Student: The target is a DUF4382 domain-containing protein from Runella: MKKKVIYWFLITLLFNSSCHKNEKLDLVALSNQATLLKDGDATVQIFINHRDFFVPGLPFNTQVRVLPQSFKVSLMDSAKSNIEIELIKNNWNKTTPISFTLTNTTLGNPMVDQVIFMAGKLINEASQIGEGYILAEGKIEIKELTKARILIELEGNLTKPGTATIPENYVPIQGAIIIKRPKFTPDSSKDLILSLK

The starting nanobody, with both chains numbered sequentially, is: QVQLVESGGGSVQPGESLRLSCQASGRISDFASMAWYRQAPGKQRELVARIFVNGVTNYGDSAWGRFTISRDNTRNTVYLQMTSLNVEDTAVYYCNGRVGPGWGRPVAEDYWGRGTQVTVSS

Tutor: All structures and binding effects here are model predictions, and experiments might show something different.

Student: What does N58Y do? The binder's Asn58, in CDR2, rests against target Ile88.

Tutor: It is predicted to diminish binding, so the starting design remains the current lead. The mutant has no reliable pose, leaving it uncertain whether the ring is simply too bulky.

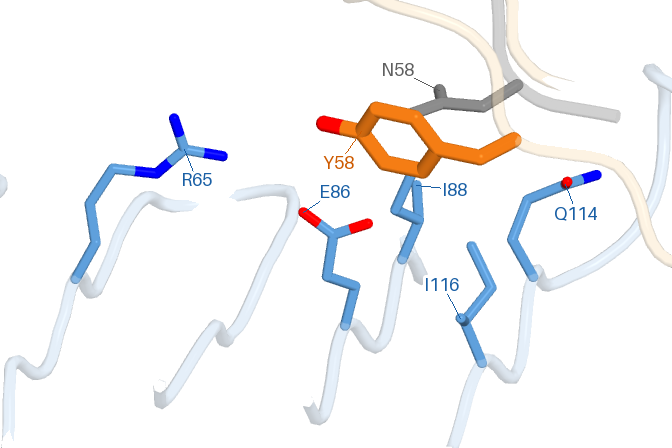
N58Y near target Glu86, Ile88 and Gln114, with the old side chain gray, the new one orange and target residues blue. Here and below, any dashes link polar atoms that lie close in one sampled model; the discussion ignores those that don't recur across predictions.

Student: And A108D? The binder's Ala108, in CDR3, makes no lasting contact.

Tutor: This is predicted to boost binding, and the mutant becomes the current lead. Asp108 makes no lasting contact either, and binder Ala32, Asn54 and Val56 lose packing against target Met118, Leu107 and Gln114, respectively. The contacts do not explain the gain.

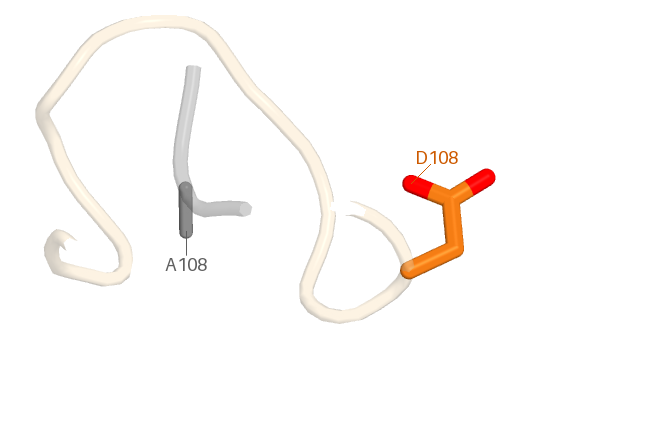
A108D, with no target residue close enough to show.

Student: In CDR1, binder Ser29 forms a backbone hydrogen bond with target Gly162. What about S29G?

Tutor: Predicted binding is essentially unchanged, so Ser29 stays. Gly29 only grazes target Pro161 and Gly162, but binder Arg27 now bonds to the Gly162 backbone, which may compensate.

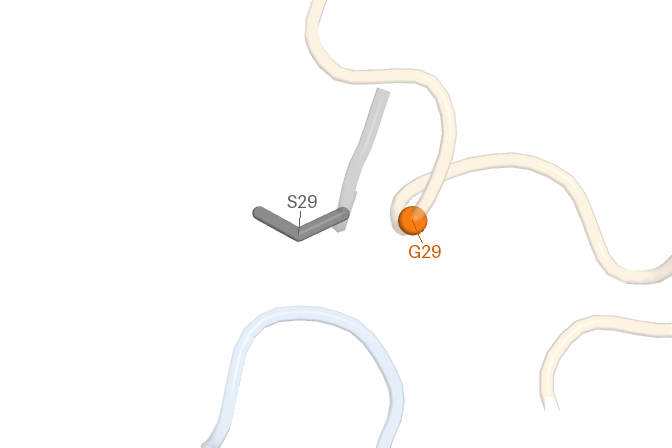
S29G, with no target residue within drawing range.

Student: How does R105L fare? Binder Arg105, in CDR3, just brushes target Gln128.

Tutor: It makes little predicted difference and is not kept. Leu105 finds no steady partner, while binder Trp103 gains packing on target Met118 and Pro101 loses it on target Glu84. The arginine's charge seems to contribute little.

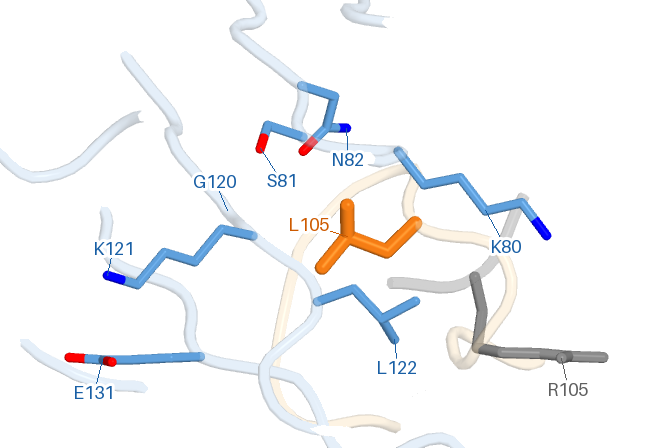
R105L near target Lys80, Lys121 and Leu122.

Student: Suppose F52W and W103Y come together. Binder Phe52, in CDR2, lies against target Ile116, Met118 and Ile134, and Trp103, in CDR3, against target Gly132, Tyr133 and Pro161.

Tutor: The pair is predicted to destabilize the complex and is dropped. Trp52 keeps Ile116 and Met118 but loses Ile134, and Tyr103 only skims target Gln128, Gly130 and Pro161. Both sites lose packing, so either change could be responsible.

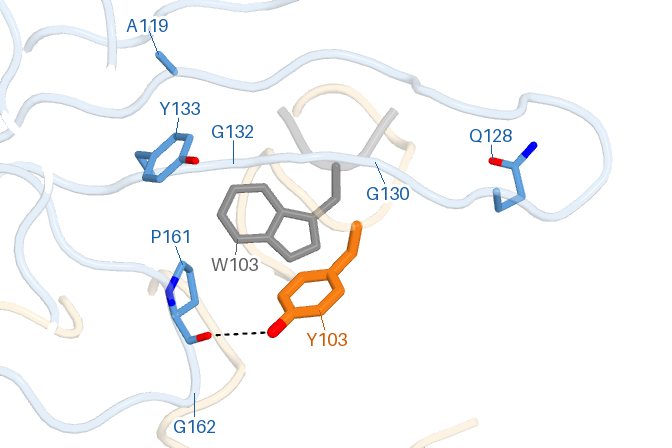
W103Y near target Gly132, Tyr133 and Pro161.

Student: What about P101Y in CDR3? Binder Pro101 touches target Glu84, and its backbone hydrogen-bonds to target Asn82.

Tutor: The change is predicted to diminish binding. Tyr101 packs against both residues and bonds to Glu84, but the backbone bonds from binder positions 101 and 102 to Asn82 disappear, as does Trp103's contact with target Gly132. Accommodating the ring may disturb the loop.

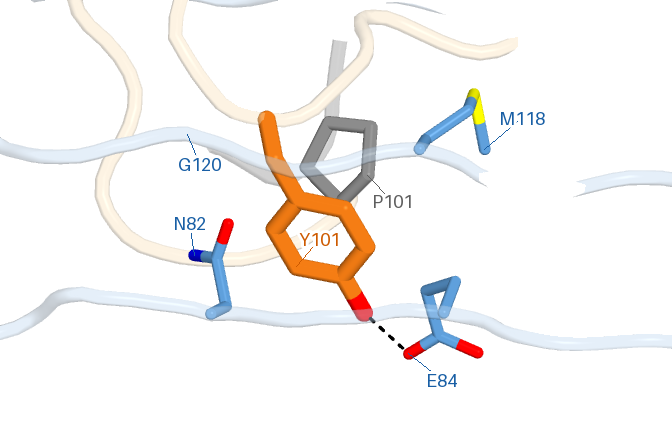
P101Y beside target Asn82 and Glu84.

Student: What if F52K replaces the binder's ring on target Ile116, Met118 and Ile134?

Tutor: That is predicted to destabilize the complex severely, and no trustworthy pose emerges. A charged amine is probably a poor partner for three hydrophobic side chains, since burying it means stripping away water.

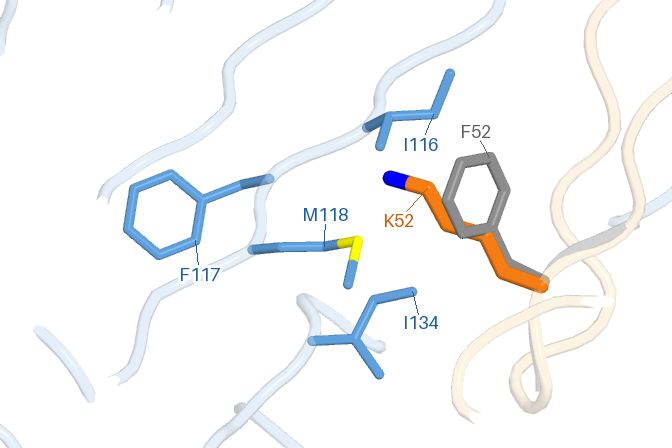
F52K with target Ile116, Met118 and Ile134.

Student: Binder Phe31, in CDR1, has no steady contact with the target. What happens with F31K?

Tutor: It is predicted to diminish binding sharply, leaving the pose uncertain. Target contacts offer no explanation, though the phenylalanine might support the binder's own loops.

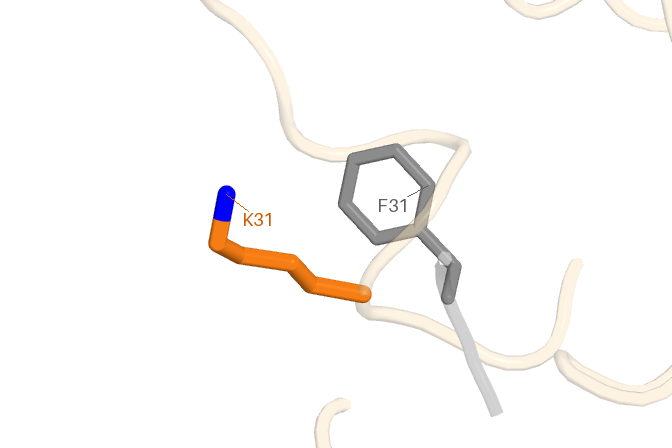
F31K, with no target residue near enough to appear.

Student: And V56D? Binder Val56, in CDR2, sits against target Leu107 and Ile116.

Tutor: The mutant is predicted to destabilize the complex greatly and has no dependable pose. Aspartate is close to valine in size, but its carboxylate would likely face hydrocarbon with nothing to balance the charge.

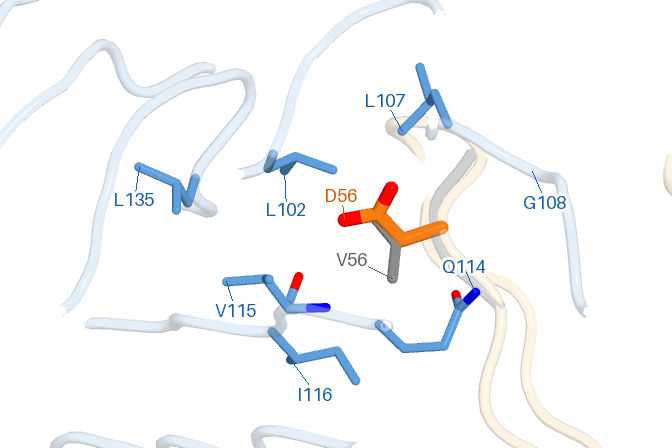
V56D near target Leu107, Gln114 and Ile116.

Student: How about T57D with P101F? The backbone of binder Thr57, in CDR2, bonds to target Gln114, while Pro101 contacts target Asn82 and Glu84.

Tutor: Together they are predicted to diminish binding steeply, with no credible pose. The tyrosine mutant suggests that a ring at 101 is unwelcome, but the two changes cannot be separated here.

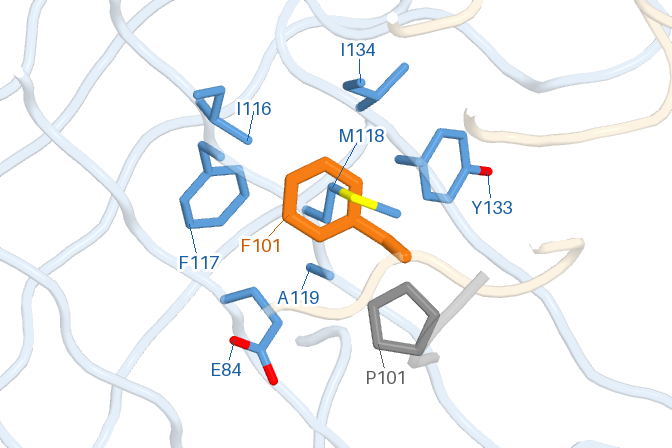
P101F near target Glu84, Met118 and Ala119.

Student: What does F52Q do where the binder's phenylalanine meets target Ile116, Met118 and Ile134?

Tutor: It is predicted to destabilize the complex heavily, again without a reliable pose. Glutamine is neutral, so charge alone would not account for the lysine result. This patch appears to need a nonpolar partner.

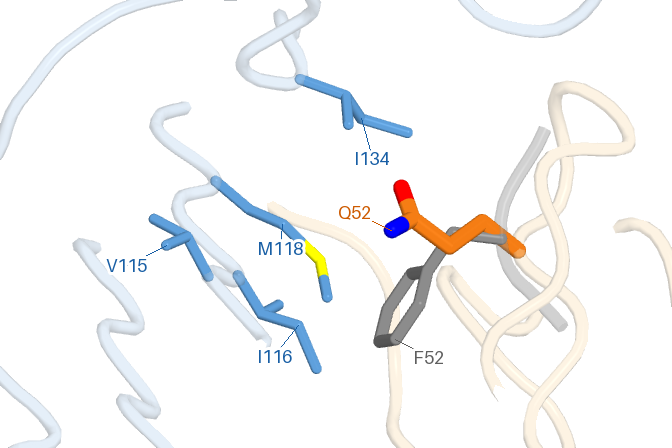
F52Q with target Ile116, Met118 and Ile134.

Student: And F52W alone, against those same three target residues?

Tutor: This is predicted to diminish binding, though less than lysine or glutamine, so Phe52 stays. Trp52 keeps only Ile116, while binder Ala32 picks up Met118. The larger ring probably fits less well. Since this change is unfavorable alone, the earlier pair says little about Tyr103.

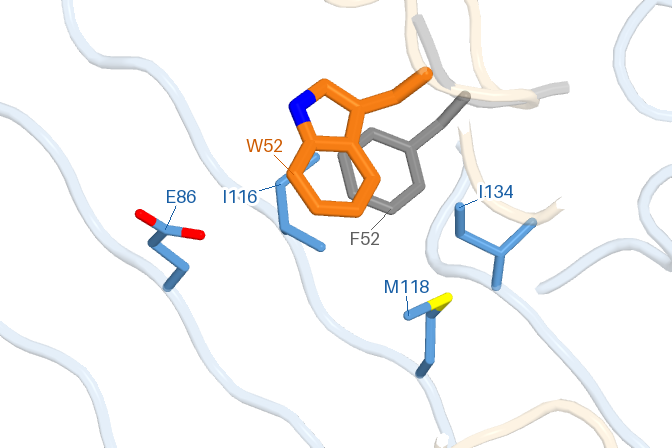
F52W near target Glu86, Ile116, Met118 and Ile134.

Student: Binder Gly100, in CDR3, has no lasting contact. What comes of G100F?

Tutor: It is predicted to boost binding greatly, and joins Asp108 in the current lead. Phe100 packs against target Asn82, Ile83, Glu84, Met118 and Ala119, apparently filling space that glycine leaves empty. Binder Arg50 also gains a salt bridge to target Glu86, and binder Ala32 and Val56 regain target Met118 and Gln114.

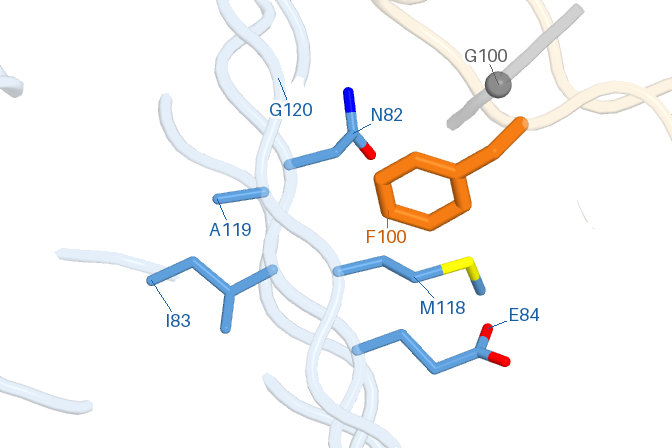
G100F among target Asn82, Ile83, Glu84, Met118 and Ala119.

Student: What about F100A with G104N? Binder Phe100 holds that packing, and Gly104 lightly touches target Gln128 and Gly130.

Tutor: This combination is predicted to destabilize the complex markedly. Neither new residue keeps a steady contact, the pose shifts, and binder Trp103 loses a hydrogen bond to the backbone of target Ala119. Losing the ring is a plausible cause, although Asn104 may contribute.

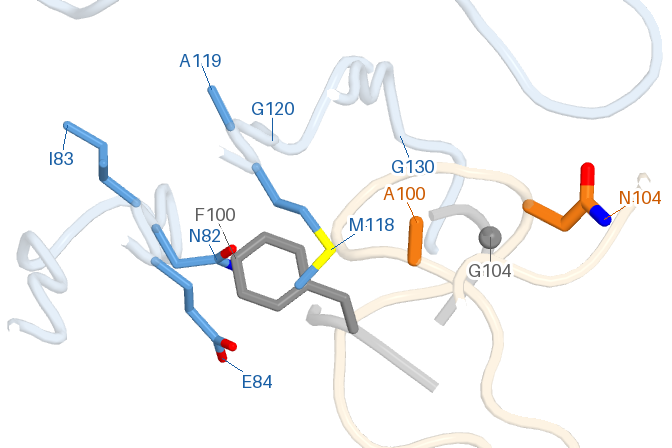
F100A and G104N near target Asn82, Met118 and Gly130.

Student: And V107D? Binder Val107, in CDR3, has no consistent partner on the target.

Tutor: The change is predicted to diminish binding drastically. Asp107 has no partner either, but the pose moves. Despite some new contacts, the Arg50 salt bridge goes, as does binder framework Trp64's packing on target Met111. The effect is presumably indirect, perhaps through the shape of CDR3.

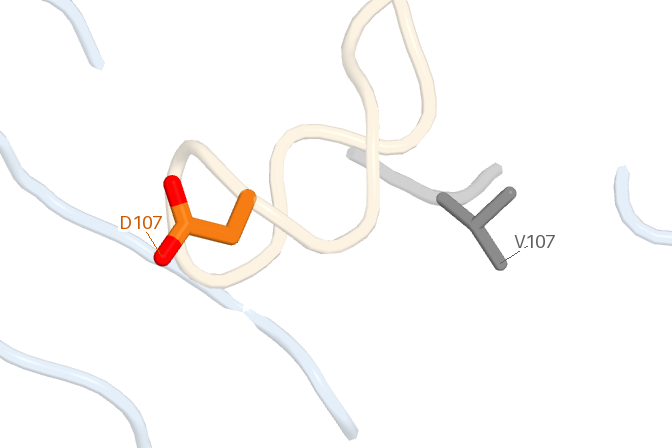
V107D, with no target residue close enough to draw.

Student: How do R98Y and P101G fare together in CDR3? Binder Arg98 forms a salt bridge with target Glu84 but lies near target Lys72, and Pro101 now only grazes target Asn82.

Tutor: They are predicted to stabilize the complex, and both enter the current lead. Tyr98 hydrogen-bonds to Glu84, and the Gly101 backbone to Asn82. Binder Asp108 also bonds to Asn82, and Pro106 reaches target Glu125. Tyrosine may relieve repulsion from Lys72, and glycine may let the loop settle, but neither can be credited alone.

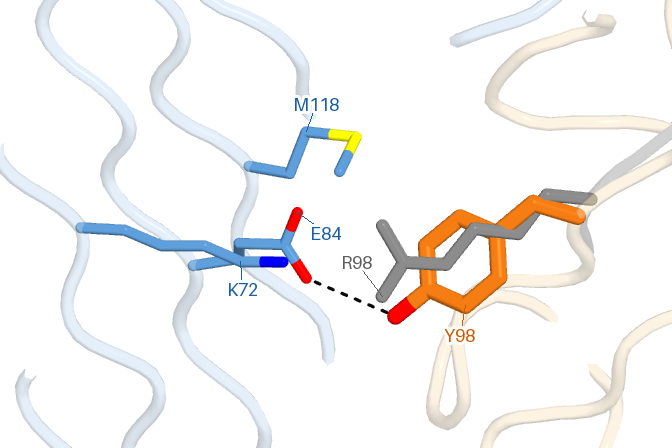
R98Y beside target Lys72, Glu84 and Met118.

Student: Binder Arg105 now hydrogen-bonds to target Gln128. What does R105K do?

Tutor: Predicted binding holds about level, and Arg105 stays. Lys105 rests against Gln128 without the bond. Like the leucine mutant, this suggests a tolerant position.

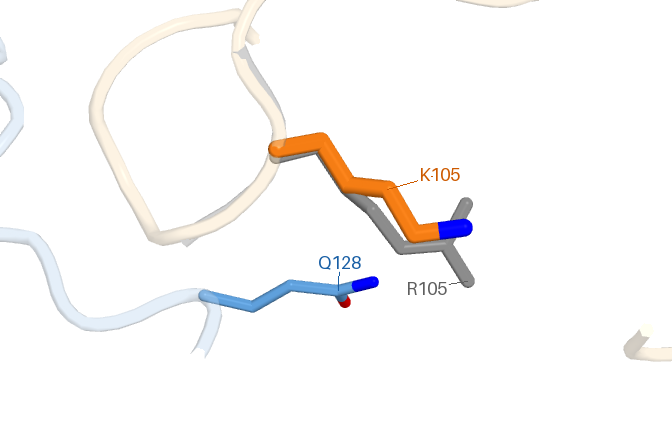
R105K beside target Gln128.

Student: And D108Y? Binder Asp108 bonds to target Asn82, but sits near the like charge of target Glu84.

Tutor: It is predicted to destabilize the complex strongly, so Asp108 stays. Tyr108 still bonds to Asn82 and adds packing on target Met76. However, binder Gly102 and Trp103 lose their bonds to the backbone of target Lys121 and Ala119, and Pro106 leaves target Glu125. The bulky ring probably dislodges the loop.

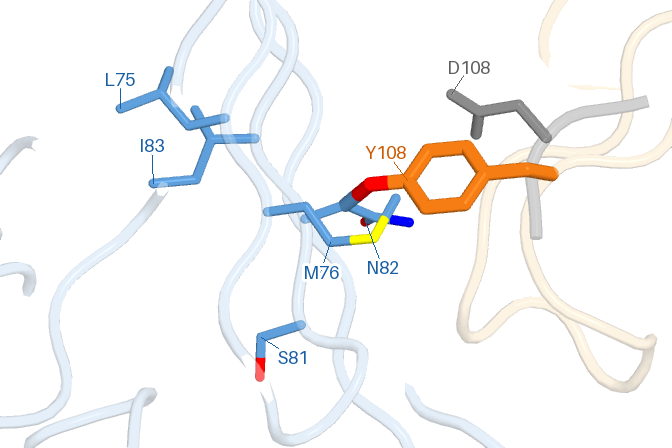
D108Y near target Met76, Ser81 and Asn82.

Student: Which design is best overall?

Tutor: The one carrying R98Y, G100F, P101G and A108D. It is predicted to boost binding greatly over the start, with a confidently modelled interface: QVQLVESGGGSVQPGESLRLSCQASGRISDFASMAWYRQAPGKQRELVARIFVNGVTNYGDSAWGRFTISRDNTRNTVYLQMTSLNVEDTAVYYCNGYVFGGWGRPVDEDYWGRGTQVTVSS

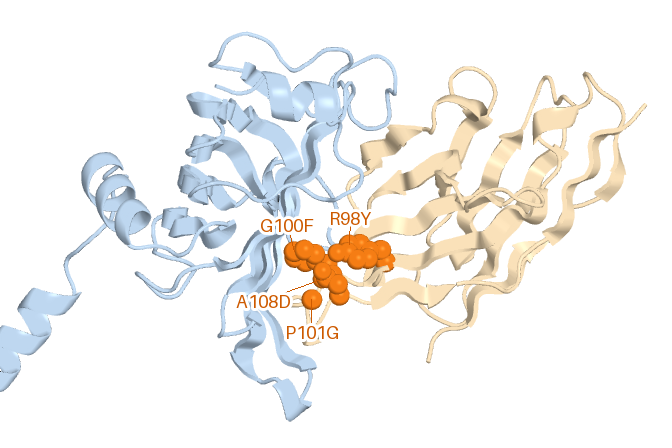
The final complex, with the target pale blue, the binder pale orange and side chains that differ from the start as orange spheres.

Student: What does this target want from a binder?

Tutor: The predictions favor nonpolar cover for target Ile116, Met118 and Ile134. Binder position 52 does best with phenylalanine, supported by Val56 and Trp103. Phenylalanine at binder position 100, lying between target Asn82 and Met118, gives the clearest gain.

Around that core they favor polar partners: binder Arg50 for target Glu86, Tyr98 for target Glu84, and Gly101 and Asp108 for target Asn82, although Tyr98 and Gly101 are supported only as a pair. CDR3's hydrogen bonds to the backbone of target Ala119 and Lys121 appear worth preserving, while binder positions 29 and 105 tolerate the changes tried.

They disfavor lysine, glutamine or tryptophan at binder position 52, aspartate at 56, and tyrosine at 58, 101 or 108. They also disfavor charges in place of binder Phe31 and Val107, which seem to matter even without steady target contact.